A protein surface built from β-strands poses two chemical problems for a binder. Exposed backbone amides and carbonyls need hydrogen-bond partners, and the side chains between them need neighbours of suitable shape and polarity. Our target, spore coat protein U from Phyllobacterium, offered such a surface, and the starting design was a 66-residue minibinder. Every structure and every verdict on binding here was computed, and none was measured.

The target sequence: MTLRFSTRIACAAIVAASFGLTGPAFAAAKTGTLNVKLEIVSGCSVFTSSAVGTLNFGTWTTLSDTIEQSTTLNVSCSAADQTFNVLLDGGQNGTIADRNLALASDKTKKIKYNLYTDGGYGTVWGETVGTDTVEKKSTTPGTNVPFTIFGRVPLQTPIPAAGIYTDTVTVTVKLN

The starting binder: QILDDIVSAEFYSDGGNLRAKLKDKKGKIYEFRFKDLKERDKFLAELQKRNPGVDIEFKFPISAVA

Structure prediction before any mutation:
């Protein structure tokens, strides 16, 4: 009952984001350009060393060797002793087992790649807790907990066309 | 009151707006928007307090490019 003017009355009914948009994340293309997109999710927030959570394999004239790159992101949680798993979906151009980068000008042109839980490239990063996800623990609120996404573009010839190939992968931080 | 029946909550941003999509035991979807991170975290804490078994997820995109 009562008169608690706390979260109960305000919380469920009010999602009043008077805050508006936080700085934009988007990209304009040039040779080798990045899509710039930053979204911050509180409770547990993910931070990257770059302005965008982007794994950039670089600019190449051929795919005659395997290309490996990684990016490290940080998770910071507001609760003490928060355990979580990091899940990656199959992206917009394939499946977890068969991820692709797609040419921005023609989505039918694709380059195979994948994302891995470890620097030995032994496990494709997926969505099954206990099998192909990464578990971490944030002990102290506000403390960064790093995780590294290892990417690989295998040798593949011929490539379909010159241009910028992209994929967008949804990262899920799932609290335990 | 309705928080007691929530089985899953998905937190994300859309166009710079902090949002949540909650689902109850009957499959009904509730959408929320938060003014700032402090407000969202208070909501999450209350949700977890009232419903400790709720499935909590935070979603965001990353880009891969070559």
């Amino acid at each position: 009952m009562t008169l608690r003017f706390s979260t109960r009355i305000a919380c469920a009914a009010i999602v009043a984001a008077s805050f508006g948009l936080t700085g934009p994340a988007f990209a304009a293309a040039k040779t080798g350009t990045l899509n710039v997109k930053l979204e911050i999710v509180s409770g547990c927030s993910v931070f990257t060393s770059s302005a965008v959570g982007t794994l950039n394999f670089g600019t190449w004239t051929t795919l005659s060797d395997t290309i490996e790159q990684s990016t490290t992101l940080n998770v910071s949680c507001s609760a003490a002793d928060q355990t979580f798993n990091v899940l990656l979906d199959g992206g917009q151009n394939g499946t977890i087992a068969d991820r692709n980068l797609a040419l921005a000008s023609d989505k039918t042109k694709k380059i195979k790649y994948n994302l891995y839980t470890d620097g030995g490239y032994g496990t494709v990063w997926g969505e099954t807790v206990g099998t192909d996800t990464v578990e971490k623990k944030s002990t102290t609120p506000g403390t960064n907990v790093p995780f590294t996404i290892f990417g690989r573009v295998p040798l593949q010839t011929p490539i379909p066309a010159a241009g910028i190939y992209t994929d967008t992968v949804t990262v899920t931080v799932k609290l335990n | 009151q309705i928080l007691d029946d929530i089985v899953s909550a998905e937190f994300y941003s859309d166009g710079g707006n902090l949002r949540a999509k909650l689902k109850d035991k009957k499959g009904k979807i509730y959408e929320f928007r938060f003014k700032d991170l402090k407000e969202r975290d208070k909501f999450l804490a209350e949700l977890q307090k009232r419903n400790p078994g709720v499935d909590i997820e935070f979603k965001f995109p990353i880009s891969a490019v070559a």

In the starting model, the binder's fourth strand and tail, from Ile56 to Ala66, ran antiparallel to the target's Tyr165 to Leu175. Near its end, the binder also paired with the backbone of target Gly53, Leu55 and Phe57. A script chose the substitutions, making each variant from the running best, against which it was then judged.

## Variant 1: two phenylalanines

We began with F58Q/F60Q. On the binder's pairing strand, Phe58 had rested against target Leu175, and Phe60 against target Val46 and Val171. Predicted binding was sharply reduced, and no reliable complex emerged. Glutamine can make the same backbone hydrogen bonds, so the likely problem was the loss of greasy rings from a nonpolar surface.

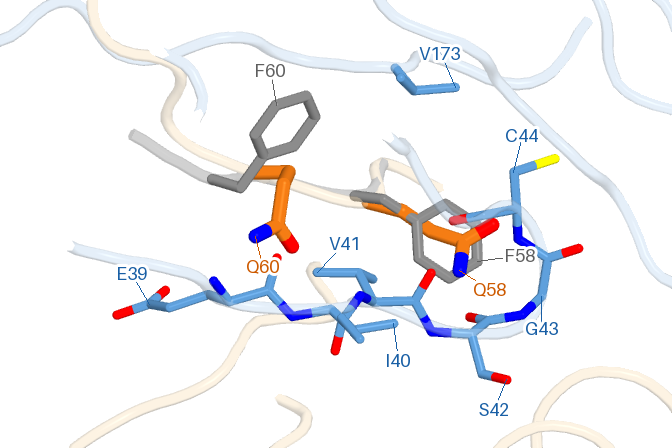
F58Q/F60Q laid onto the earlier pose, with old side chains gray, new ones orange, and target residues including Val41, Cys44 and Val173 blue. In every panel, a dashed line is a polar contact in that particular model; a bond that most other predictions lack is treated as absent in the text.

## Variant 2: the head of the strand

Next came F11I/K35L/E46M/I56L. Of these binder residues, only Ile56 had held steady contact, packing and pairing with target Leu175. Computed binding went down. Leu56 kept both interactions, though the pose moved, so the contacts did not explain the loss.

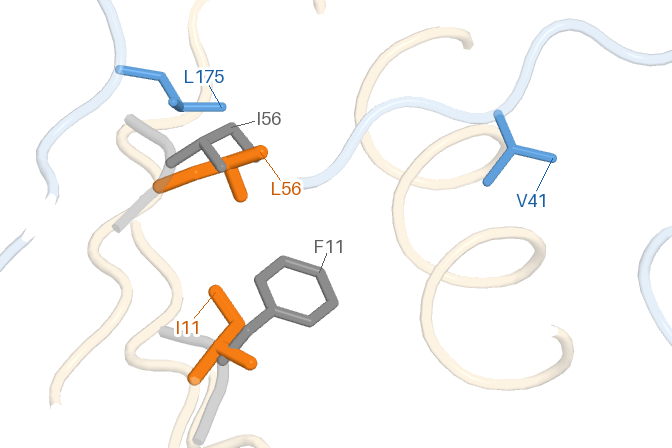
I56L and F11I, shown with target Val41 and Leu175.

## Variant 3: helix, strand and tail

In F43L/I62Y/V65L, the binder's Phe43 had lacked a steady partner, Ile62 had packed against target Gly53, Val169 and Val171, and Val65 against target Thr166. The combination was predicted to be deleterious. Tyr62 reached target Leu73 and Ile149 and hydrogen-bonded to target Thr71, while Leu65 moved onto target Thr54 and Asn56. But binder Ser63 lost its backbone bond to target Gly53, so the added bulk may have disturbed the pairing.

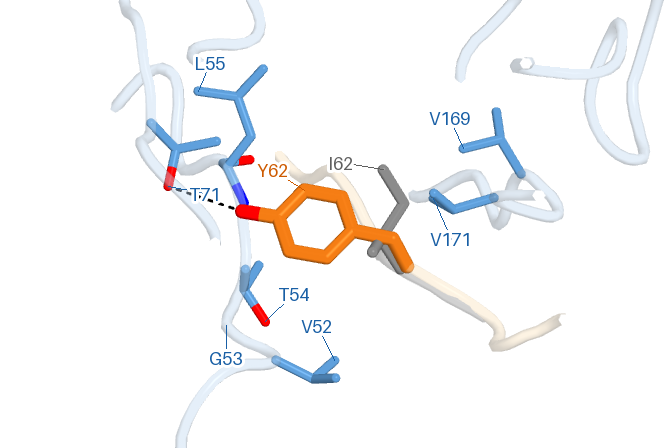
I62Y among target Gly53, Leu55, Thr71, Val169 and Val171.

## Variant 4: three polar replacements

N17Q/F58T/S63Q changed the binder's Asn17, which had no steady contact, Phe58, which lay on target Leu175, and Ser63, which paired with target Gly53 and Leu55. Computed binding fell steeply, leaving no trustworthy pose. Threonine suits strands but covers far less surface than phenylalanine, and losing that ring was again a plausible cause.

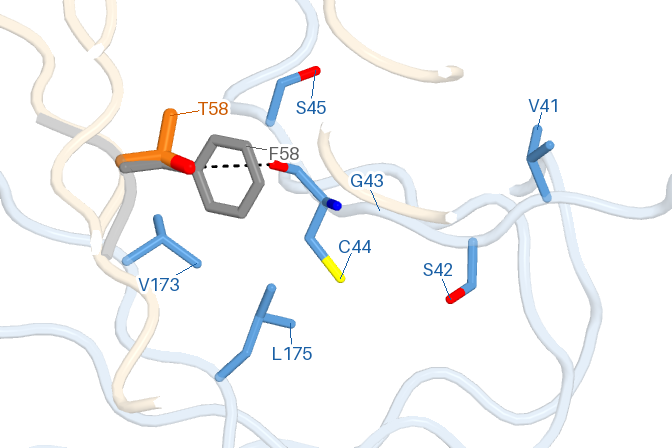
F58T beside target Cys44, Val173 and Leu175.

## Variant 5: positions 37 and 64

With L37F/A64T, we changed a helix residue without steady contacts and the binder's Ala64, which touched target Tyr113 and paired with target Asp167. Predicted binding was essentially unchanged. Thr64 added a hydrogen bond to that tyrosine, perhaps only repaying the cost of taking its hydroxyl out of water. The starting design remained the running best.

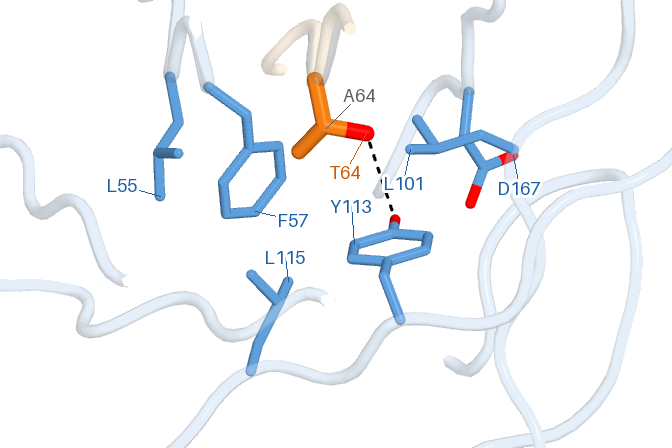
A64T near target Leu55, Tyr113 and Asp167.

## Variant 6: neighbours on the strand

S63N/A64L revisited the binder's Ser63, paired with target Gly53 and Leu55, and Ala64, against target Tyr113. Predicted binding was improved, and this became the running best. Asn63 kept the pairing and added a hydrogen bond to target Thr168. Leu64 extended the packing to target Leu55, Asp167 and Val169, apparently filling a largely nonpolar hollow. Either substitution, or both, could have been responsible.

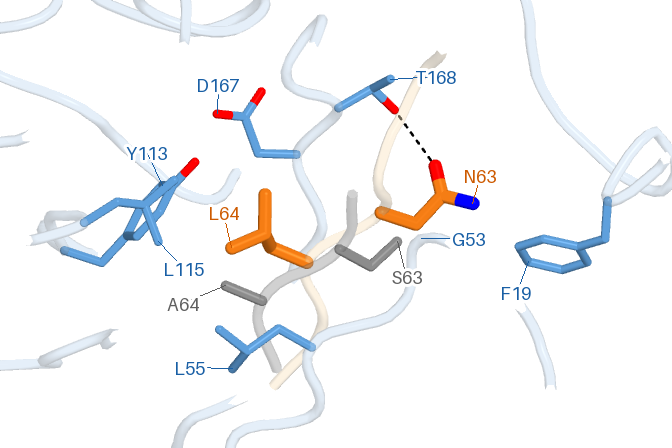
S63N/A64L with target Gly53, Leu55, Tyr113, Asp167 and Thr168.

## Variant 7: an isomer and the terminus

Then came I62L/A66Q. Binder Ile62 had touched target Gly53, Val169 and Val171, and Ala66 had touched target Phe57. The pair was predicted to be neutral and was not kept. Leu62 traded the valines for target Thr54 and Ile149, while Gln66 retained alanine's contacts. It looked like an even exchange.

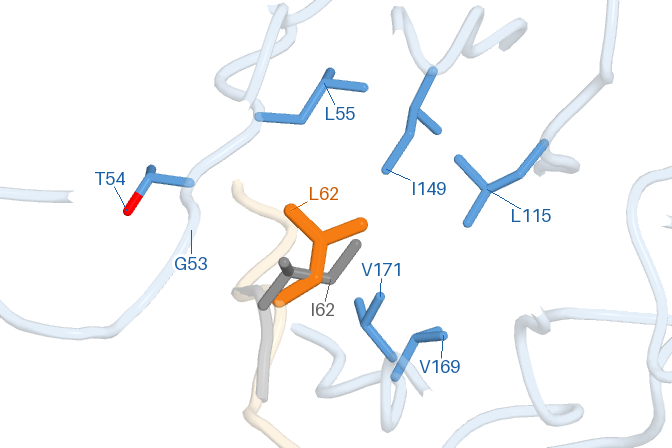
I62L between target Gly53, Thr54, Ile149, Val169 and Val171.

## Variant 8: positions 48, 56 and 58

Before Q48T/I56Y/F58V, binder Gln48 had hydrogen-bonded to target Ser42, Ile56 had lain on target Leu175, and Phe58 had covered target Gly43, Cys44 and Leu175. These substitutions were expected to hurt badly, and no dependable complex was modelled. Valine is nonpolar, so greasiness alone may not have sufficed at 58, although the other changes could also have done the damage.

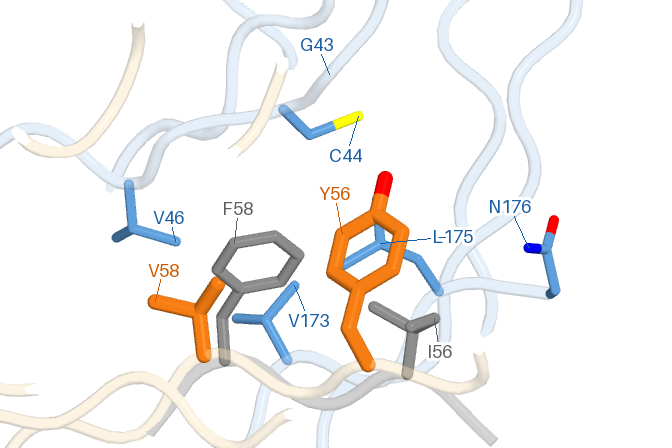
F58V and I56Y near target Gly43, Cys44, Val173 and Leu175.

## Variant 9: the ends of the interface

A45V/I56E/A66D altered the binder's Ala45, which grazed target Val41 and Ser42, Ile56, on target Leu175, and Ala66, on target Phe57. Predicted binding dropped greatly, with no credible pose. Carboxylates are costly to strip of water, and placing them at nonpolar contacts was the likely difficulty.

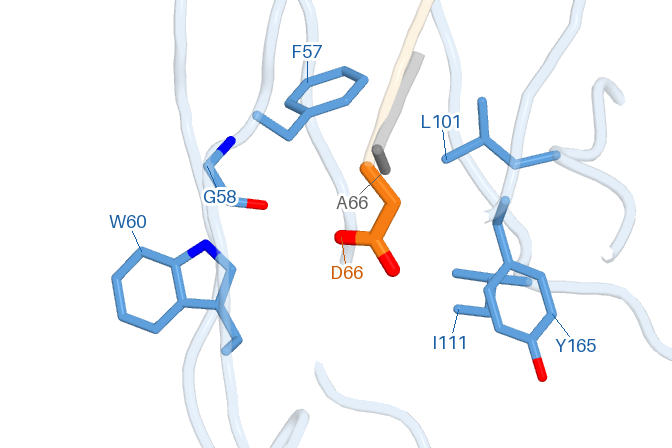
A66D near target Phe57, Trp60 and Tyr165.

## Variant 10: the tail and its approach

F43V/I62L/V65N/A66Q repeated the substitutions of variant 7 and added two. Binder Phe43 had touched target Met1, and Val65 had packed on target Asn56 and Thr166, while Ile62 and Ala66 sat as before. Computed binding went up, giving a new running best.

Val43 had no steady contact, and Leu62 again reached target Ile149. Asn65 hydrogen-bonded to the backbone of target Phe57 and Tyr165, and Gln66 turned toward target Asp167 and Thr168. Since I62L/A66Q alone had been neutral, the gain seemed to require F43V, V65N or both. An amide satisfying exposed backbone groups offered an attractive explanation.

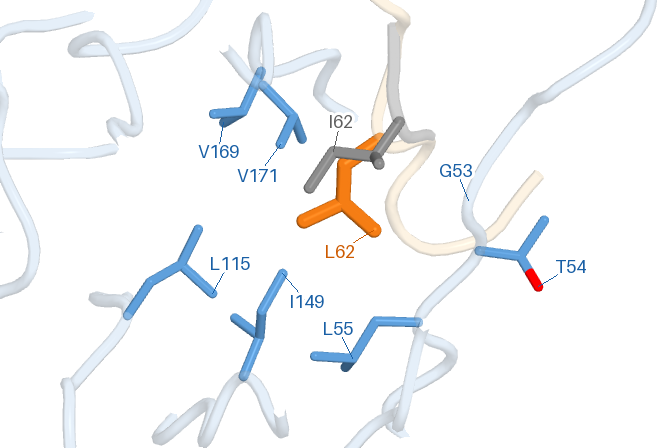
I62L with target Gly53, Thr54, Ile149 and Val169.

## Variant 11: along the strand

In E46A/K59Q/L62S/N65H, only binder Glu46 had lacked a steady partner. Lys59 had lain across target Thr170 and Thr172, Leu62 against target Ile149, and Asn65 had bonded to the target backbone. Predicted binding was greatly reduced, and the binder found no convincing placement. Serine probably left a nonpolar gap, and histidine may not have matched asparagine's geometry, but the effects could not be separated.

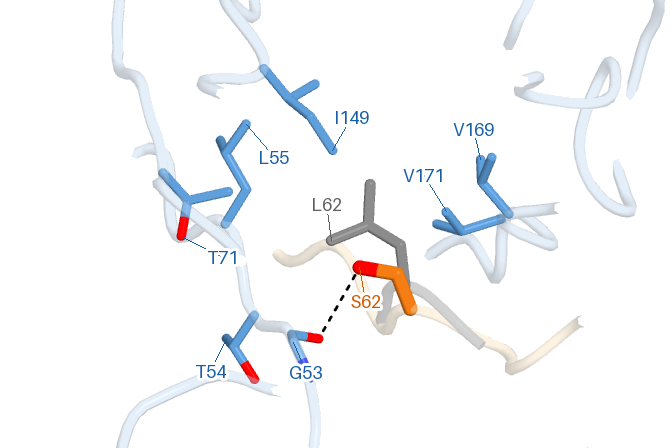
L62S near target Gly53, Thr54, Ile149 and Val169.

## Variant 12: an amide and a hydroxyl

D41Q/F58Y changed binder Asp41, hydrogen-bonded to target Ser45, and Phe58, packed on target Val46 and Leu175. Down went computed binding. Gln41 lost its hydrogen bond, while Tyr58 bonded to the backbone of target Cys44 but left target Val46. The new polar contact apparently did not repay those losses.

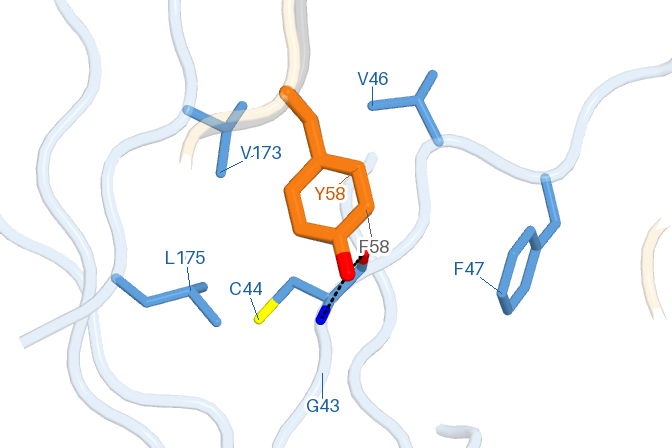
F58Y among target Cys44, Val46, Val173 and Leu175.

## Variant 13: three conservative changes

For Y12F/K49R/I56V, the only steady contact at stake was binder Ile56 with target Leu175. The set was expected to hurt. Val56 kept that contact, but the pose shifted, and the binder's helix lost its hold on target Ser45 and Phe47. The contacts did not reveal which substitution caused this.

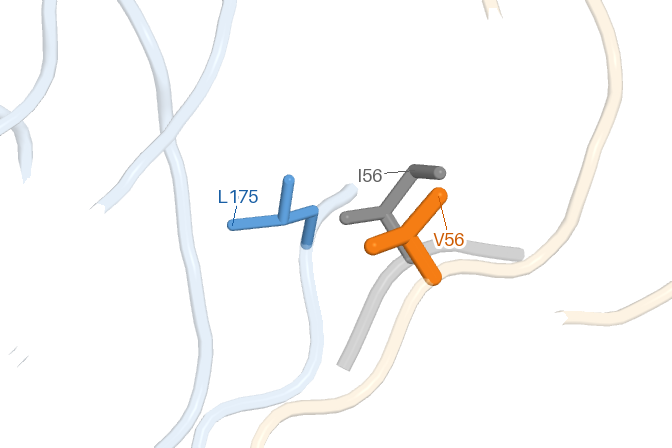
I56V beside target Leu175.

## Variant 14: positions 57 and 62

E57D/L62Y involved binder Glu57, salt-bridged to target Lys174, and Leu62, against target Gly53, Thr54 and Ile149. It was predicted to be strongly deleterious. Asp57 preserved the salt bridge. Tyr62 reached target Thr71 and Leu73, but neighbouring binder Pro61 lost its backbone bond to target Gly53. As in variant 3, tyrosine seemed to gain contacts at the expense of pairing.

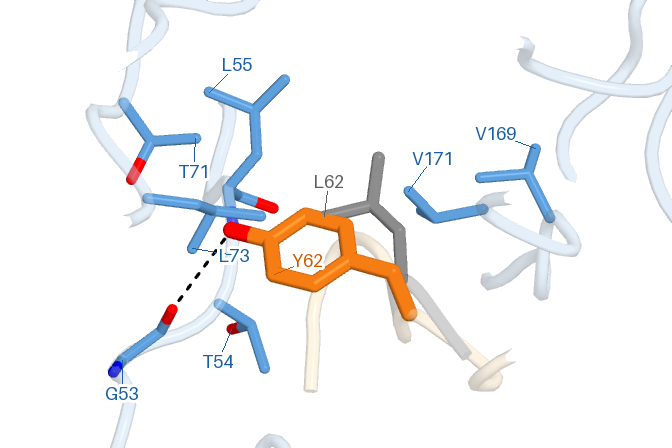
L62Y with target Gly53, Leu55, Thr71 and Leu73.

## Variant 15: a return to alanine

R33K/L64A changed binder Arg33, which had no steady contact, and Leu64, nestled among target Leu55, Tyr113, Asp167 and Val169. Predicted binding was reduced. Ala64 kept its backbone pairing but packed only on the tyrosine, supporting the inference that leucine had helped in variant 6.

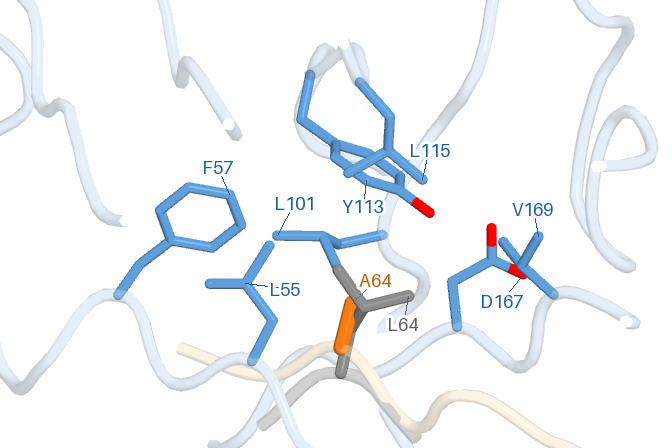
L64A facing target Leu55, Tyr113, Asp167 and Val169.

## Variant 16: positions 44 and 64

With L44I/L64F, we changed binder Leu44, which touched target Cys44, and Leu64 in that same hollow. Computed binding went far down. Ile44 moved onto target Ser42 and Gly43. Phe64 additionally reached target Leu115, but the pose shifted and binder Leu62 lost target Ile149. The ring may have overfilled the space, though the helix substitution could have contributed.

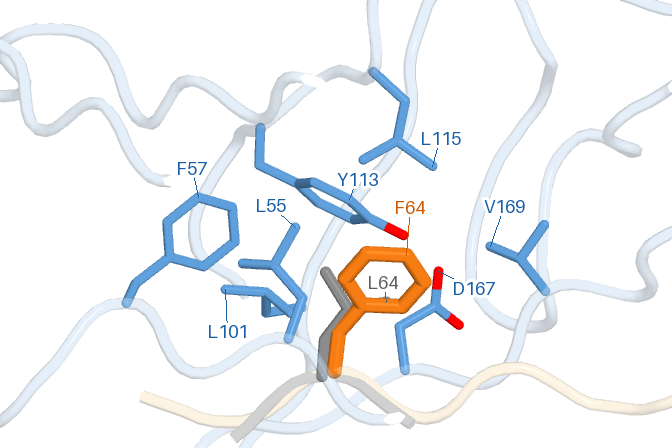
L64F among target Leu55, Tyr113, Leu115 and Val169.

## Variant 17: the helix surface

L37R/D41E/E46Q concerned the binder's helix, where Leu37 had touched target Phe47, Asp41 had bonded to target Ser45, and Glu46 had no steady partner. The predicted effect was deleterious. Arg37 still touched the phenylalanine, and both it and Glu41 bonded to the serine, so the contacts gave no clear reason.

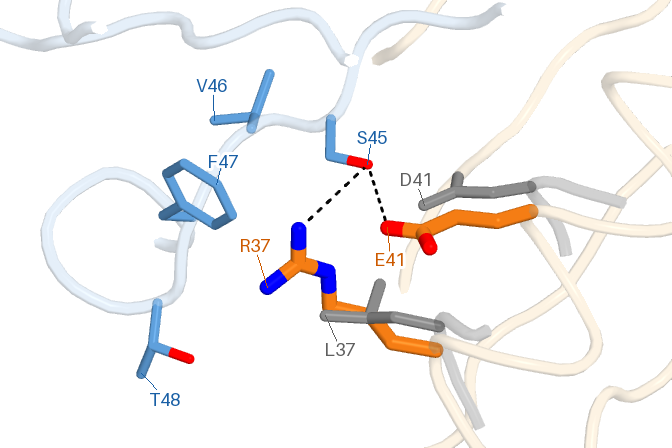
D41E and L37R beside target Ser45 and Phe47.

## Variant 18: the binder's first strands

Q1S/D14N/D24N changed binder residues that had no steady contact with the target. Predicted binding was improved, and the substitutions were kept. Asn14 merely brushed target Ala51 and Val52, and the shifted pose lost some contacts, including those with target Val46 and Phe47. Removing negative charge may have mattered, but the contacts did not account for the gain.

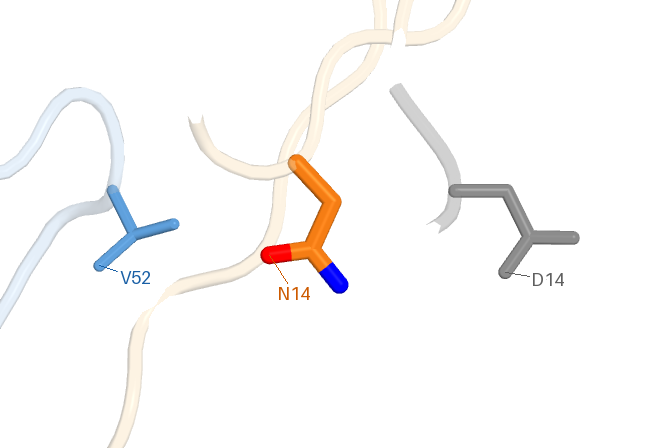
D14N near target Val52, with the old binder laid onto the new pose.

## What this target wants

That last variant was the best overall, combining the substitutions of variants 6, 10 and 18. Its interface was modelled with confidence, and its predicted binding was much improved over the start.

The final binder: SILDDIVSAEFYSNGGNLRAKLKNKKGKIYEFRFKDLKERDKVLAELQKRNPGVDIEFKFPLNLNQ

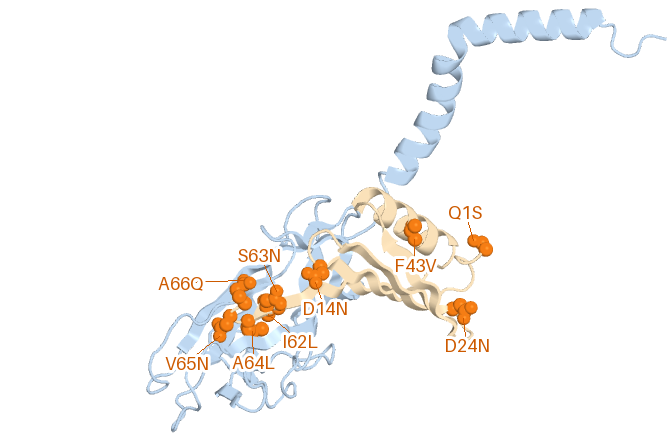
The final complex, with the target pale blue, the binder pale orange, and side chains that differ from the start as orange spheres.

The predictions favored a binder strand that paired with the target from Leu175 back to Asp167, and also with target Gly53 and Leu55. Its even positions carried the nonpolar packing: isoleucine at 56, phenylalanines at 58 and 60, leucine or isoleucine at 62, and leucine at 64. Its other face stayed polar, with binder Glu57 meeting target Lys174, Lys59 meeting target Thr172, and Asn63 meeting target Thr168. In the tail, asparagine at 65 suited the exposed target backbone.

Because substitutions always came in groups, these preferences remained inferences. The predictions argued against replacing Phe58, putting carboxylates at 56 and 66, using serine or tyrosine at 62, and going as small as alanine or as large as phenylalanine at 64. Above all, they favored side chains that filled the available space while leaving the backbone pairing intact.